# Design review: a minibinder for mouse interleukin-6

Target, mouse interleukin-6: FPTSQVRRGDFTEDTTPNRPVYTTSQVGGLITHVLWEIVEMRKELCNGNSDCMNNDDALAENNLKLPEIQRNDGCYQTGYNQEICLLKISSGLLEYHSYLEYMKNNLKDNKKDKARVLQRDTETLIHIFNQEVKDLHKIVLPTPISNALLTDKLESQKEWLRTKTIQFILKSLEEFLKVTLRSTRQT

Starting binder: NMSPDEILAKLQKEVTKLLKSPNKKKYKDKIKKLVKKIKKIEPYLSSAAKLHAKLFLERVKSQ

A model of the two together, with the target as the first chain:
């Protein structure tokens, strides 16, 4: 992916005159760092329980339709289409941002702090990819119904099941970003 | 009854249509009114919609 470049800034609140510009290598590095943050948060959530770290099909049956990059989304070498791929990446990251907002507001202590950092770094990725989107209005926003359904599901669940659901969401974001990272290398 | 996020999507589509018009200078005041409406609903948007609206308005301002 071509990106415009200057600096990512050690954020000081004033981003307006400062358009962060990242090279392809810097974008890849940021995605790799976010992937590491996801793994660390998943470990923290599981508190060393390896069964918790291994998702199973039971969580998929909770009717969660999480963003996935499909083969026709233009992100793969075969059928590559940058504009379609950027729209899919941007739309998916916005939906994951909503799930991270829930985690930031509802997890406690160190888990809350990790969710906050992860959301902040995901916002940086959203900013980077949205700068390359030609028609911003084509980015799909999370629907109010889907956000309400997730919140109701998580709040109705016992703590151990809620933790597994959050694990599933984080693993799905991890897989989404692995494809995203691969797509940045399709130049 | 439309949610604030749905209202945002509708307003963004209308602003984009006017900005792509061959005579967009004719619609300057209408675009400004639509932008003002987006700013009015901002406190009621979901966090993802707030972020997207901010980025959209920055793009509109640069045009």
């Amino acid at each position: 992916f071509p990106t415009s470049q200057v600096r990512r800034g050690d954020f000081t609140e004033d981003t307006t005159p400062n358009r962060p510009v990242y090279t392809t290598s810097q974008v890849g590095g940021l995605i790799t760092h976010v992937l590491w943050e996801i793994v660390e948060m998943r470990k923290e959530l599981c508190n060393g329980n390896s069964d918790c770290m291994n998702n199973d099909d039971a969580l998929a049956e909770n009717n969660l339709k999480l963003p996935e990059i499909q083969r026709n989304d233009g992100c793969y070498q075969t059928g590559y289409n940058q504009e379609i791929c950027l729209l899919k990446i941007s739309s998916g990251l916005l939906e994951y941002h909503s799930y991270l907002e829930y985690m930031k507001n509802n997890l406690k202590d160190n888990k809350k702090d990790k969710a906050r950092v992860l959301q902040r770094d995901t916002e940086t990725l959203i900013h980077i990819f949205n700068q390359e989107v030609k028609d911003l209005h084509k980015i799909v926003l999370p629907t109010p119904i889907s956000n309400a359904l997730l919140t109701d599901k998580l709040e109705s669940q016992k703590e151990w099941l809620r933790t597994k659901t959050i694990q599933f969401i984080l693993k799905s974001l991890e897989e989404f970003l692995k494809v995203t990272l691969r797509s940045t290398r399709q130049t | 009854n439309m949610s604030p996020d749905e209202i945002l999507a509708k307003l963004q589509k209308e602003v984009t249509k006017l900005l792509k018009s061959p005579n967009k200078k004719k619609y300057k005041d209408k675009i400004k009114k639509l932008v003002k409406k987006i700013k009015k609903i901002e406190p009621y948007l979901s966090s993802a919609a707030k972020l997207h609206a901010k980025l959209f308005l920055e793009r509109v301002k640069s045009q």

All structures and binding effects here are computed predictions that await experimental testing.

## Step 1: Binder positions 5 and 48

With tyrosine in place of Asp5 and serine in place of Ala48, the binder is predicted to bind more tightly. On helix 1, Tyr5 rests against target Pro144, which aspartate only grazed. On helix 3, Ser48 trades alanine's packing against target Leu94 and Pro142 for hydrogen bonds to His97 and the backbone of Leu94 and Ser98. Either the ring or the hydroxyl could be responsible, and both enter the working design.

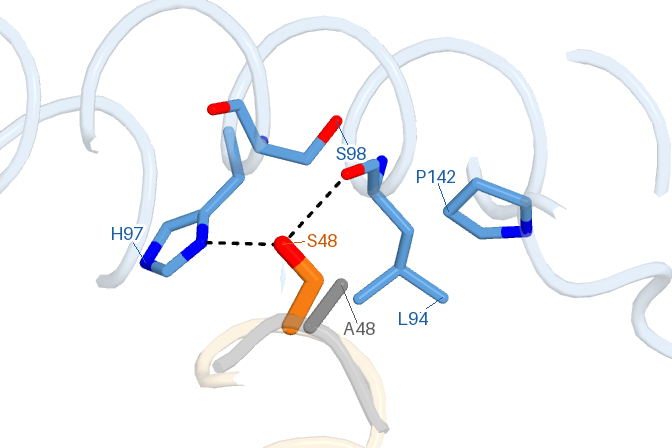
Serine (orange) in place of Ala48 (gray), with target Leu94, His97, Ser98 and Pro142 (blue). In every panel, a dashed line is a polar contact in that particular model; the description keeps to bonds found in a majority of the models.

## Step 2: Binder positions 16, 32 and 61

Serine in place of Thr16, arginine in place of Lys32 and alanine in place of Lys61 are together predicted to improve binding. Ser16 adds a hydrogen bond to target His137. Unlike the lysine, Ala61 engages the target, pairing backbones with Gly9 and touching Asp14, while Arg32 only brushes it. The pose shifts, bringing binder Leu19 and Lys24 against target Phe11, so the gain may come from holding the target's N-terminal loop. All three are kept.

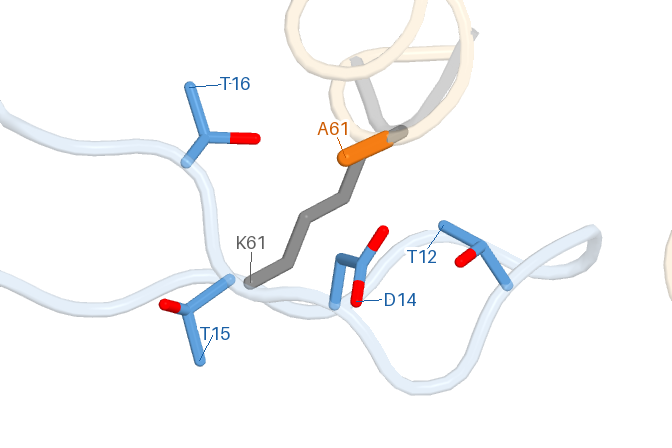
Alanine in place of Lys61 near target Thr12, Asp14 and Thr16, with the old binder overlaid on the new pose.

## Step 3: Binder positions 5, 29 and 52

This step puts leucine in place of Tyr5, lysine in place of Asp29 and phenylalanine in place of His52. Computed binding goes down. Leu5 meets target Leu141 instead of Pro144, Phe52 lacks histidine's contact with target Leu136, and position 29 stays out of the interface. Binder Ser16 also loses its hydrogen bond. The cause cannot be isolated, and the working design stands.

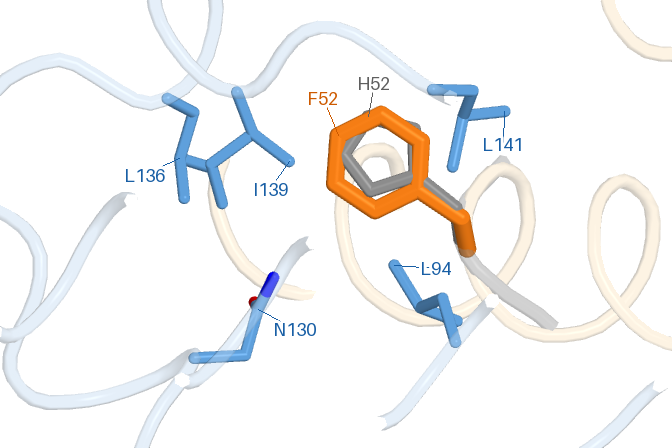
Phenylalanine in place of His52, with target Leu94, Leu136, Ile139 and Leu141.

## Step 4: Binder positions 8, 24, 32 and 59

With valine in place of Leu8, tryptophan in place of Lys24, phenylalanine in place of Arg32 and leucine in place of Arg59, the design ranks far worse. No reliable bound arrangement emerges, leaving only the old contacts as evidence. Arg59 had hydrogen-bonded to the target backbone at Asn130, Val133 and Lys134, which a leucine side chain cannot do. That loss is a plausible cause, though the other substitutions may contribute. All are dropped.

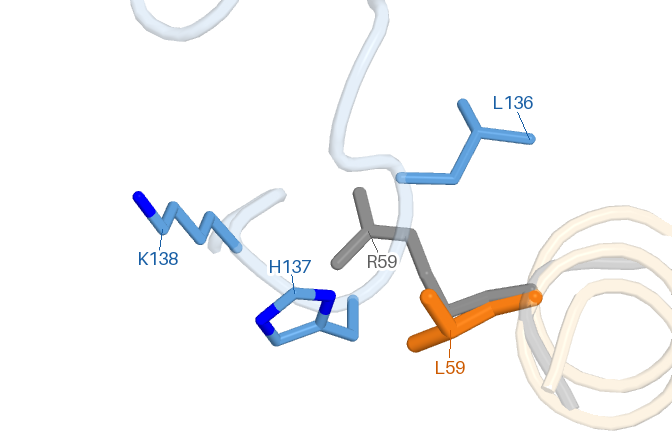
Leucine in place of Arg59 near target Leu136, His137 and Lys138, with the old binder overlaid on the new pose.

## Step 5: Binder positions 28, 49, 52 and 62

Arginine in place of Lys28, valine in place of Ala49, phenylalanine in place of His52 and glutamine in place of Ser62 give a variant that scores slightly above the working design. Arg28 reaches target Phe11 as well as Asp10, and the larger Val49 settles against target Leu141 and Pro142. Gln62 loses a backbone hydrogen bond to target Arg7. This time Phe52 retains all of histidine's hydrophobic partners, including target Leu136, suggesting that its fit depends on the accompanying substitutions. All four carry forward.

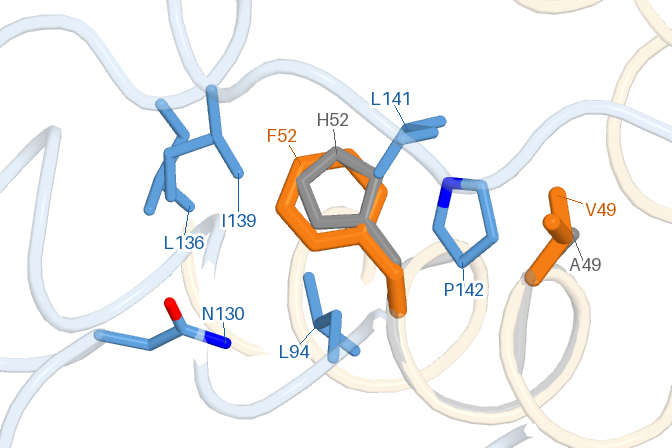
Phenylalanine in place of His52 and valine in place of Ala49, with target Leu94, Leu136, Ile139, Leu141 and Pro142.

## Step 6: Binder position 12

Valine in place of Gln12 is predicted to improve binding. Glutamine only skimmed target His137, whereas valine sits against it, and a compact nonpolar group probably suits that ring better. Binder Tyr5 also gains target Leu141 and Thr143, and binder Lys25 forms a salt bridge with target Asp10, although Ser16 gives up its hydrogen bond. Val12 joins the working design.

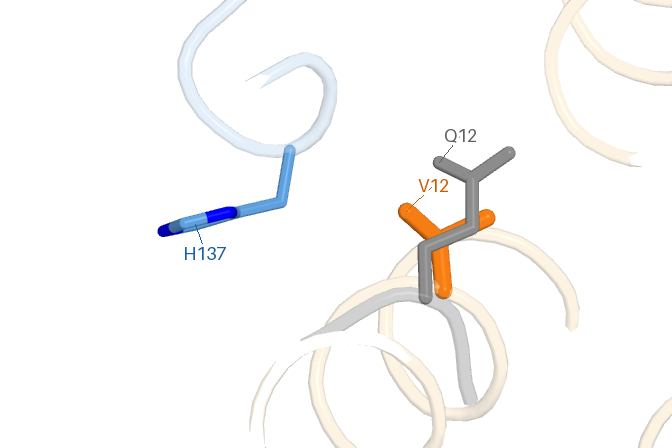
Valine in place of Gln12, beside target His137.

## Step 7: Binder positions 25, 31, 55 and 59

Carrying valine in place of Lys25, tyrosine in place of Ile31, phenylalanine in place of Leu55 and glutamine in place of Arg59, the binder is predicted to bind more weakly. Val25 forfeits the salt bridge to target Asp10, and Tyr31 leaves target Phe11 as the pose shifts. Gln59 bonds to target Gln131 but lacks arginine's backbone network. These losses appear to outweigh the broader packing of Phe55, and nothing is kept.

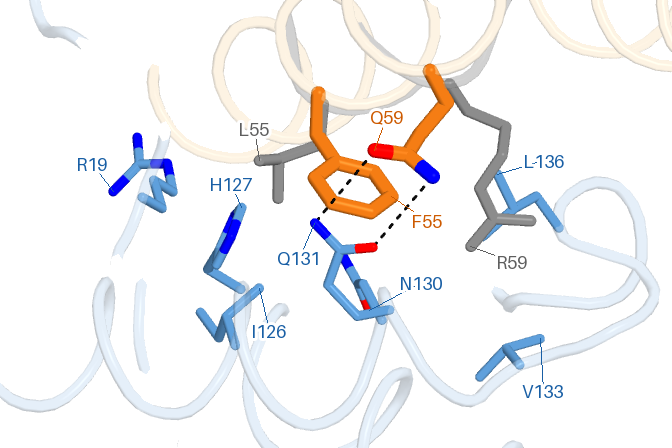
Phenylalanine in place of Leu55 and glutamine in place of Arg59, with target His127, Asn130, Gln131, Val133 and Leu136.

## Step 8: Binder position 52

With isoleucine in place of Phe52, computed binding goes down sharply. Isoleucine still meets target Leu94, Ile139 and Leu141 but misses Leu136, and binder Tyr5 and Ser16 lose contacts too. Hydrophobicity alone seems insufficient: this pocket probably needs the reach and flat shape of a ring, which histidine also offers. Phe52 stays.

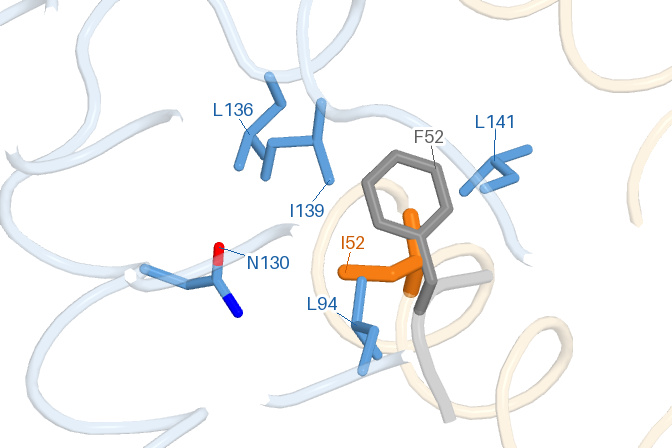
Isoleucine in place of Phe52, among target Leu94, Leu136, Ile139 and Leu141.

## Step 9: Binder positions 36 and 63

Arginine in place of Lys36 and asparagine in place of Gln63 leave predicted binding about the same. On helix 2, Arg36 gains a salt bridge with target Glu13, while the terminal Asn63 preserves contact with target Phe11. Binder Lys54 now lies near target Arg19, and their like charges may offset the new pairing. Neither substitution is adopted.

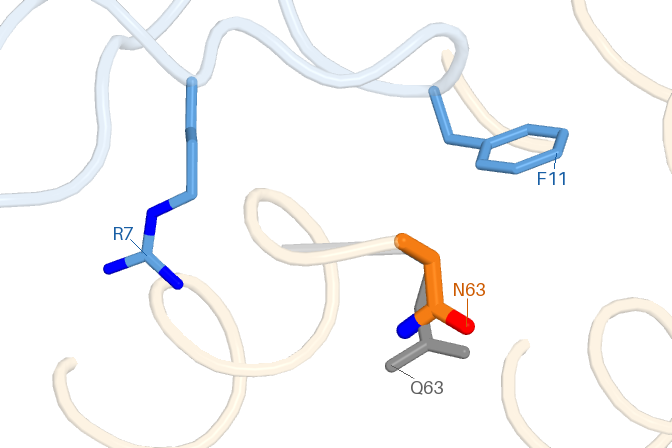
Asparagine in place of Gln63, with target Arg7 and Phe11.

## Step 10: Binder positions 16, 48 and 62

A variant with threonine in place of Ser16, alanine in place of Ser48 and phenylalanine in place of Gln62 ranks about level with the working design. Thr16 still touches target His137. Ala48 exchanges hydrogen bonds for packing against target Leu94 and Pro142, and Phe62 spreads across target Gln5, Val6, Arg7, Thr16 and Arg19. Gains and losses may cancel, or each may matter little. The working design is unchanged.

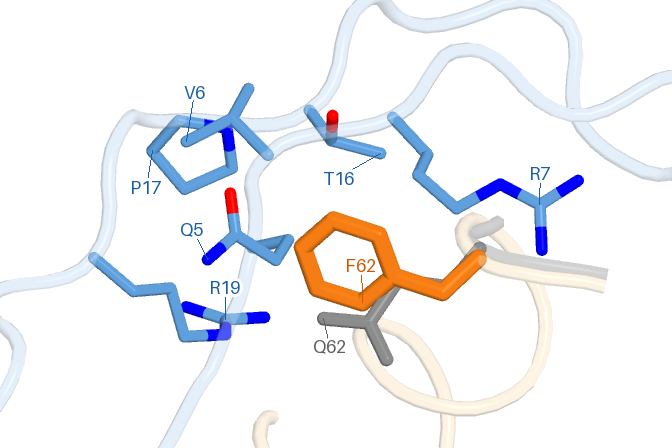
Phenylalanine in place of Gln62, with target Gln5, Val6, Arg7, Thr16 and Arg19.

## Step 11: Binder position 31

Methionine in place of Ile31 has little effect on computed binding. The pose shifts, and both this residue and binder Leu19 lose target Phe11, while binder Ser47 gains a hydrogen bond to target Glu101. The contacts do not clearly explain the even result. Ile31 remains.

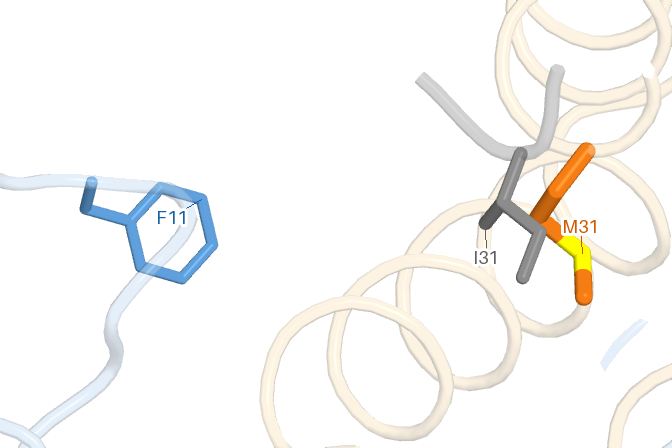
Methionine in place of Ile31, with target Phe11.

## Step 12: Binder position 55

Phenylalanine in place of Leu55, now alone, scores about the same as the working design. The ring keeps target His127 and Asn130 and adds Gln131 and Leu136, but binder Arg59 loses its bond to the Gln131 backbone. Extra bulk seems to bring no net benefit, which suggests that the decline in step 7 involves the other substitutions. Leu55 is retained.

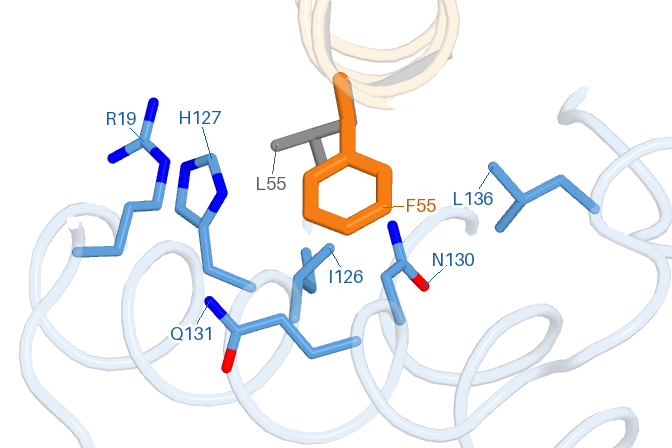
Phenylalanine in place of Leu55, with target His127, Asn130, Gln131 and Leu136.

## Step 13: Binder positions 2, 29, 49 and 55

Leucine in place of Met2, lysine in place of Asp29, alanine in place of Val49 and tyrosine in place of Leu55 are jointly predicted to impair binding. Positions 2 and 29 make no lasting contact, and Ala49 surrenders valine's packing against target Leu141 and Pro142. Tyr55 leaves target Asn130 and bonds to the Glu123 backbone. In the shifted pose, binder Lys25 and Arg28 approach the similarly charged target Arg8. Lost packing and repulsion could both contribute, and the set is discarded.

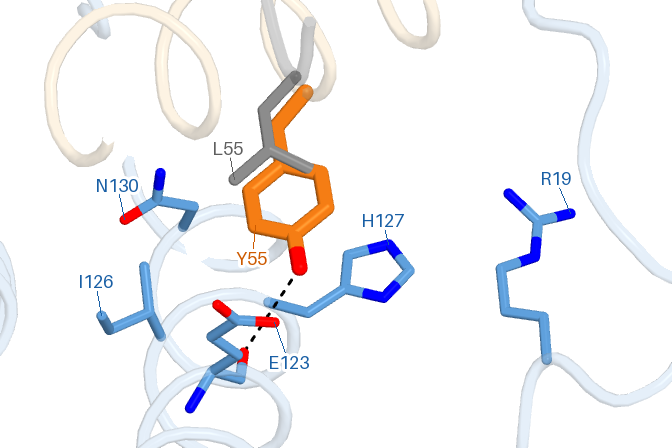
Tyrosine in place of Leu55, with target Glu123, Ile126, His127 and Asn130.

## Step 14: Binder positions 24 and 55

With tyrosine in place of Lys24 and asparagine in place of Leu55, computed binding holds roughly steady. Tyr24 lies against target Phe11, as lysine did. Asn55 keeps target His127, loses Asn130 and bonds through its backbone to Gln131. Both positions appear tolerant of different chemistry, but neither substitution is carried forward.

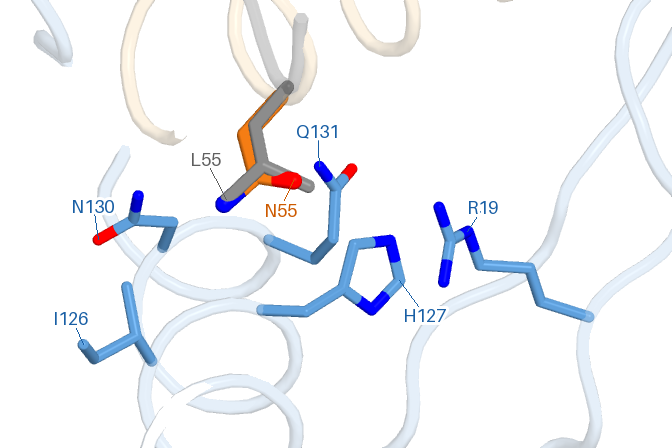
Asparagine in place of Leu55, with target His127, Asn130 and Gln131.

## What the predictions favor

The best design is the one reached in step 6, combining the substitutions from steps 1, 2, 5 and 6. It ranks far better than the start and has a confidently predicted interface.

Final binder: NMSPYEILAKLVKEVSKLLKSPNKKKYRDKIRKLVKKIKKIEPYLSSSVKLFAKLFLERVAQQ

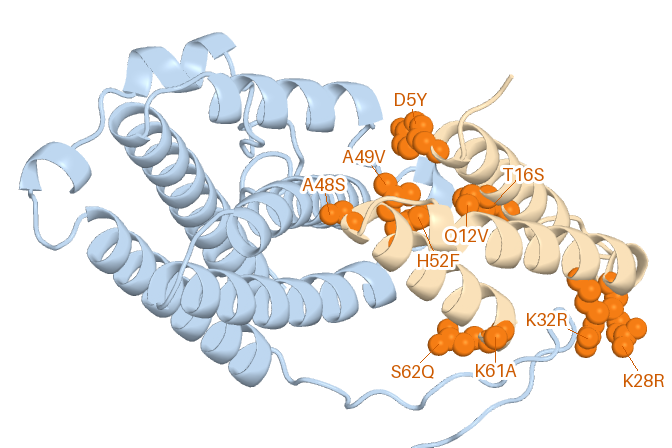
The final complex, with the target pale blue, the binder pale orange and side chains that differ from the start as orange spheres.

On helix 3, the predictions favor a ring at binder position 52, facing target Leu94, Leu136, Ile139 and Leu141. On helix 1, they favor valine over glutamine at 12, against target His137. Single substitutions support both preferences.

Grouped substitutions give less direct support for arginine at 59 to bond with the target backbone, and for Tyr5 and Val49 to cover the target stretch from Leu141 to Pro144. They also favor engaging the target's N-terminal loop, with a small residue at binder position 61, packing around target Phe11 and positive charge near target Asp10. Binder position 55 accepts leucine, phenylalanine or, alongside Tyr24, asparagine.

The predictions argue most clearly against isoleucine at 52 and, more tentatively, against replacing Arg59, shrinking Val49 or bringing positive side chains near target Arg8. Added contacts at binder positions 36, 55 and 62 do not reliably raise computed binding.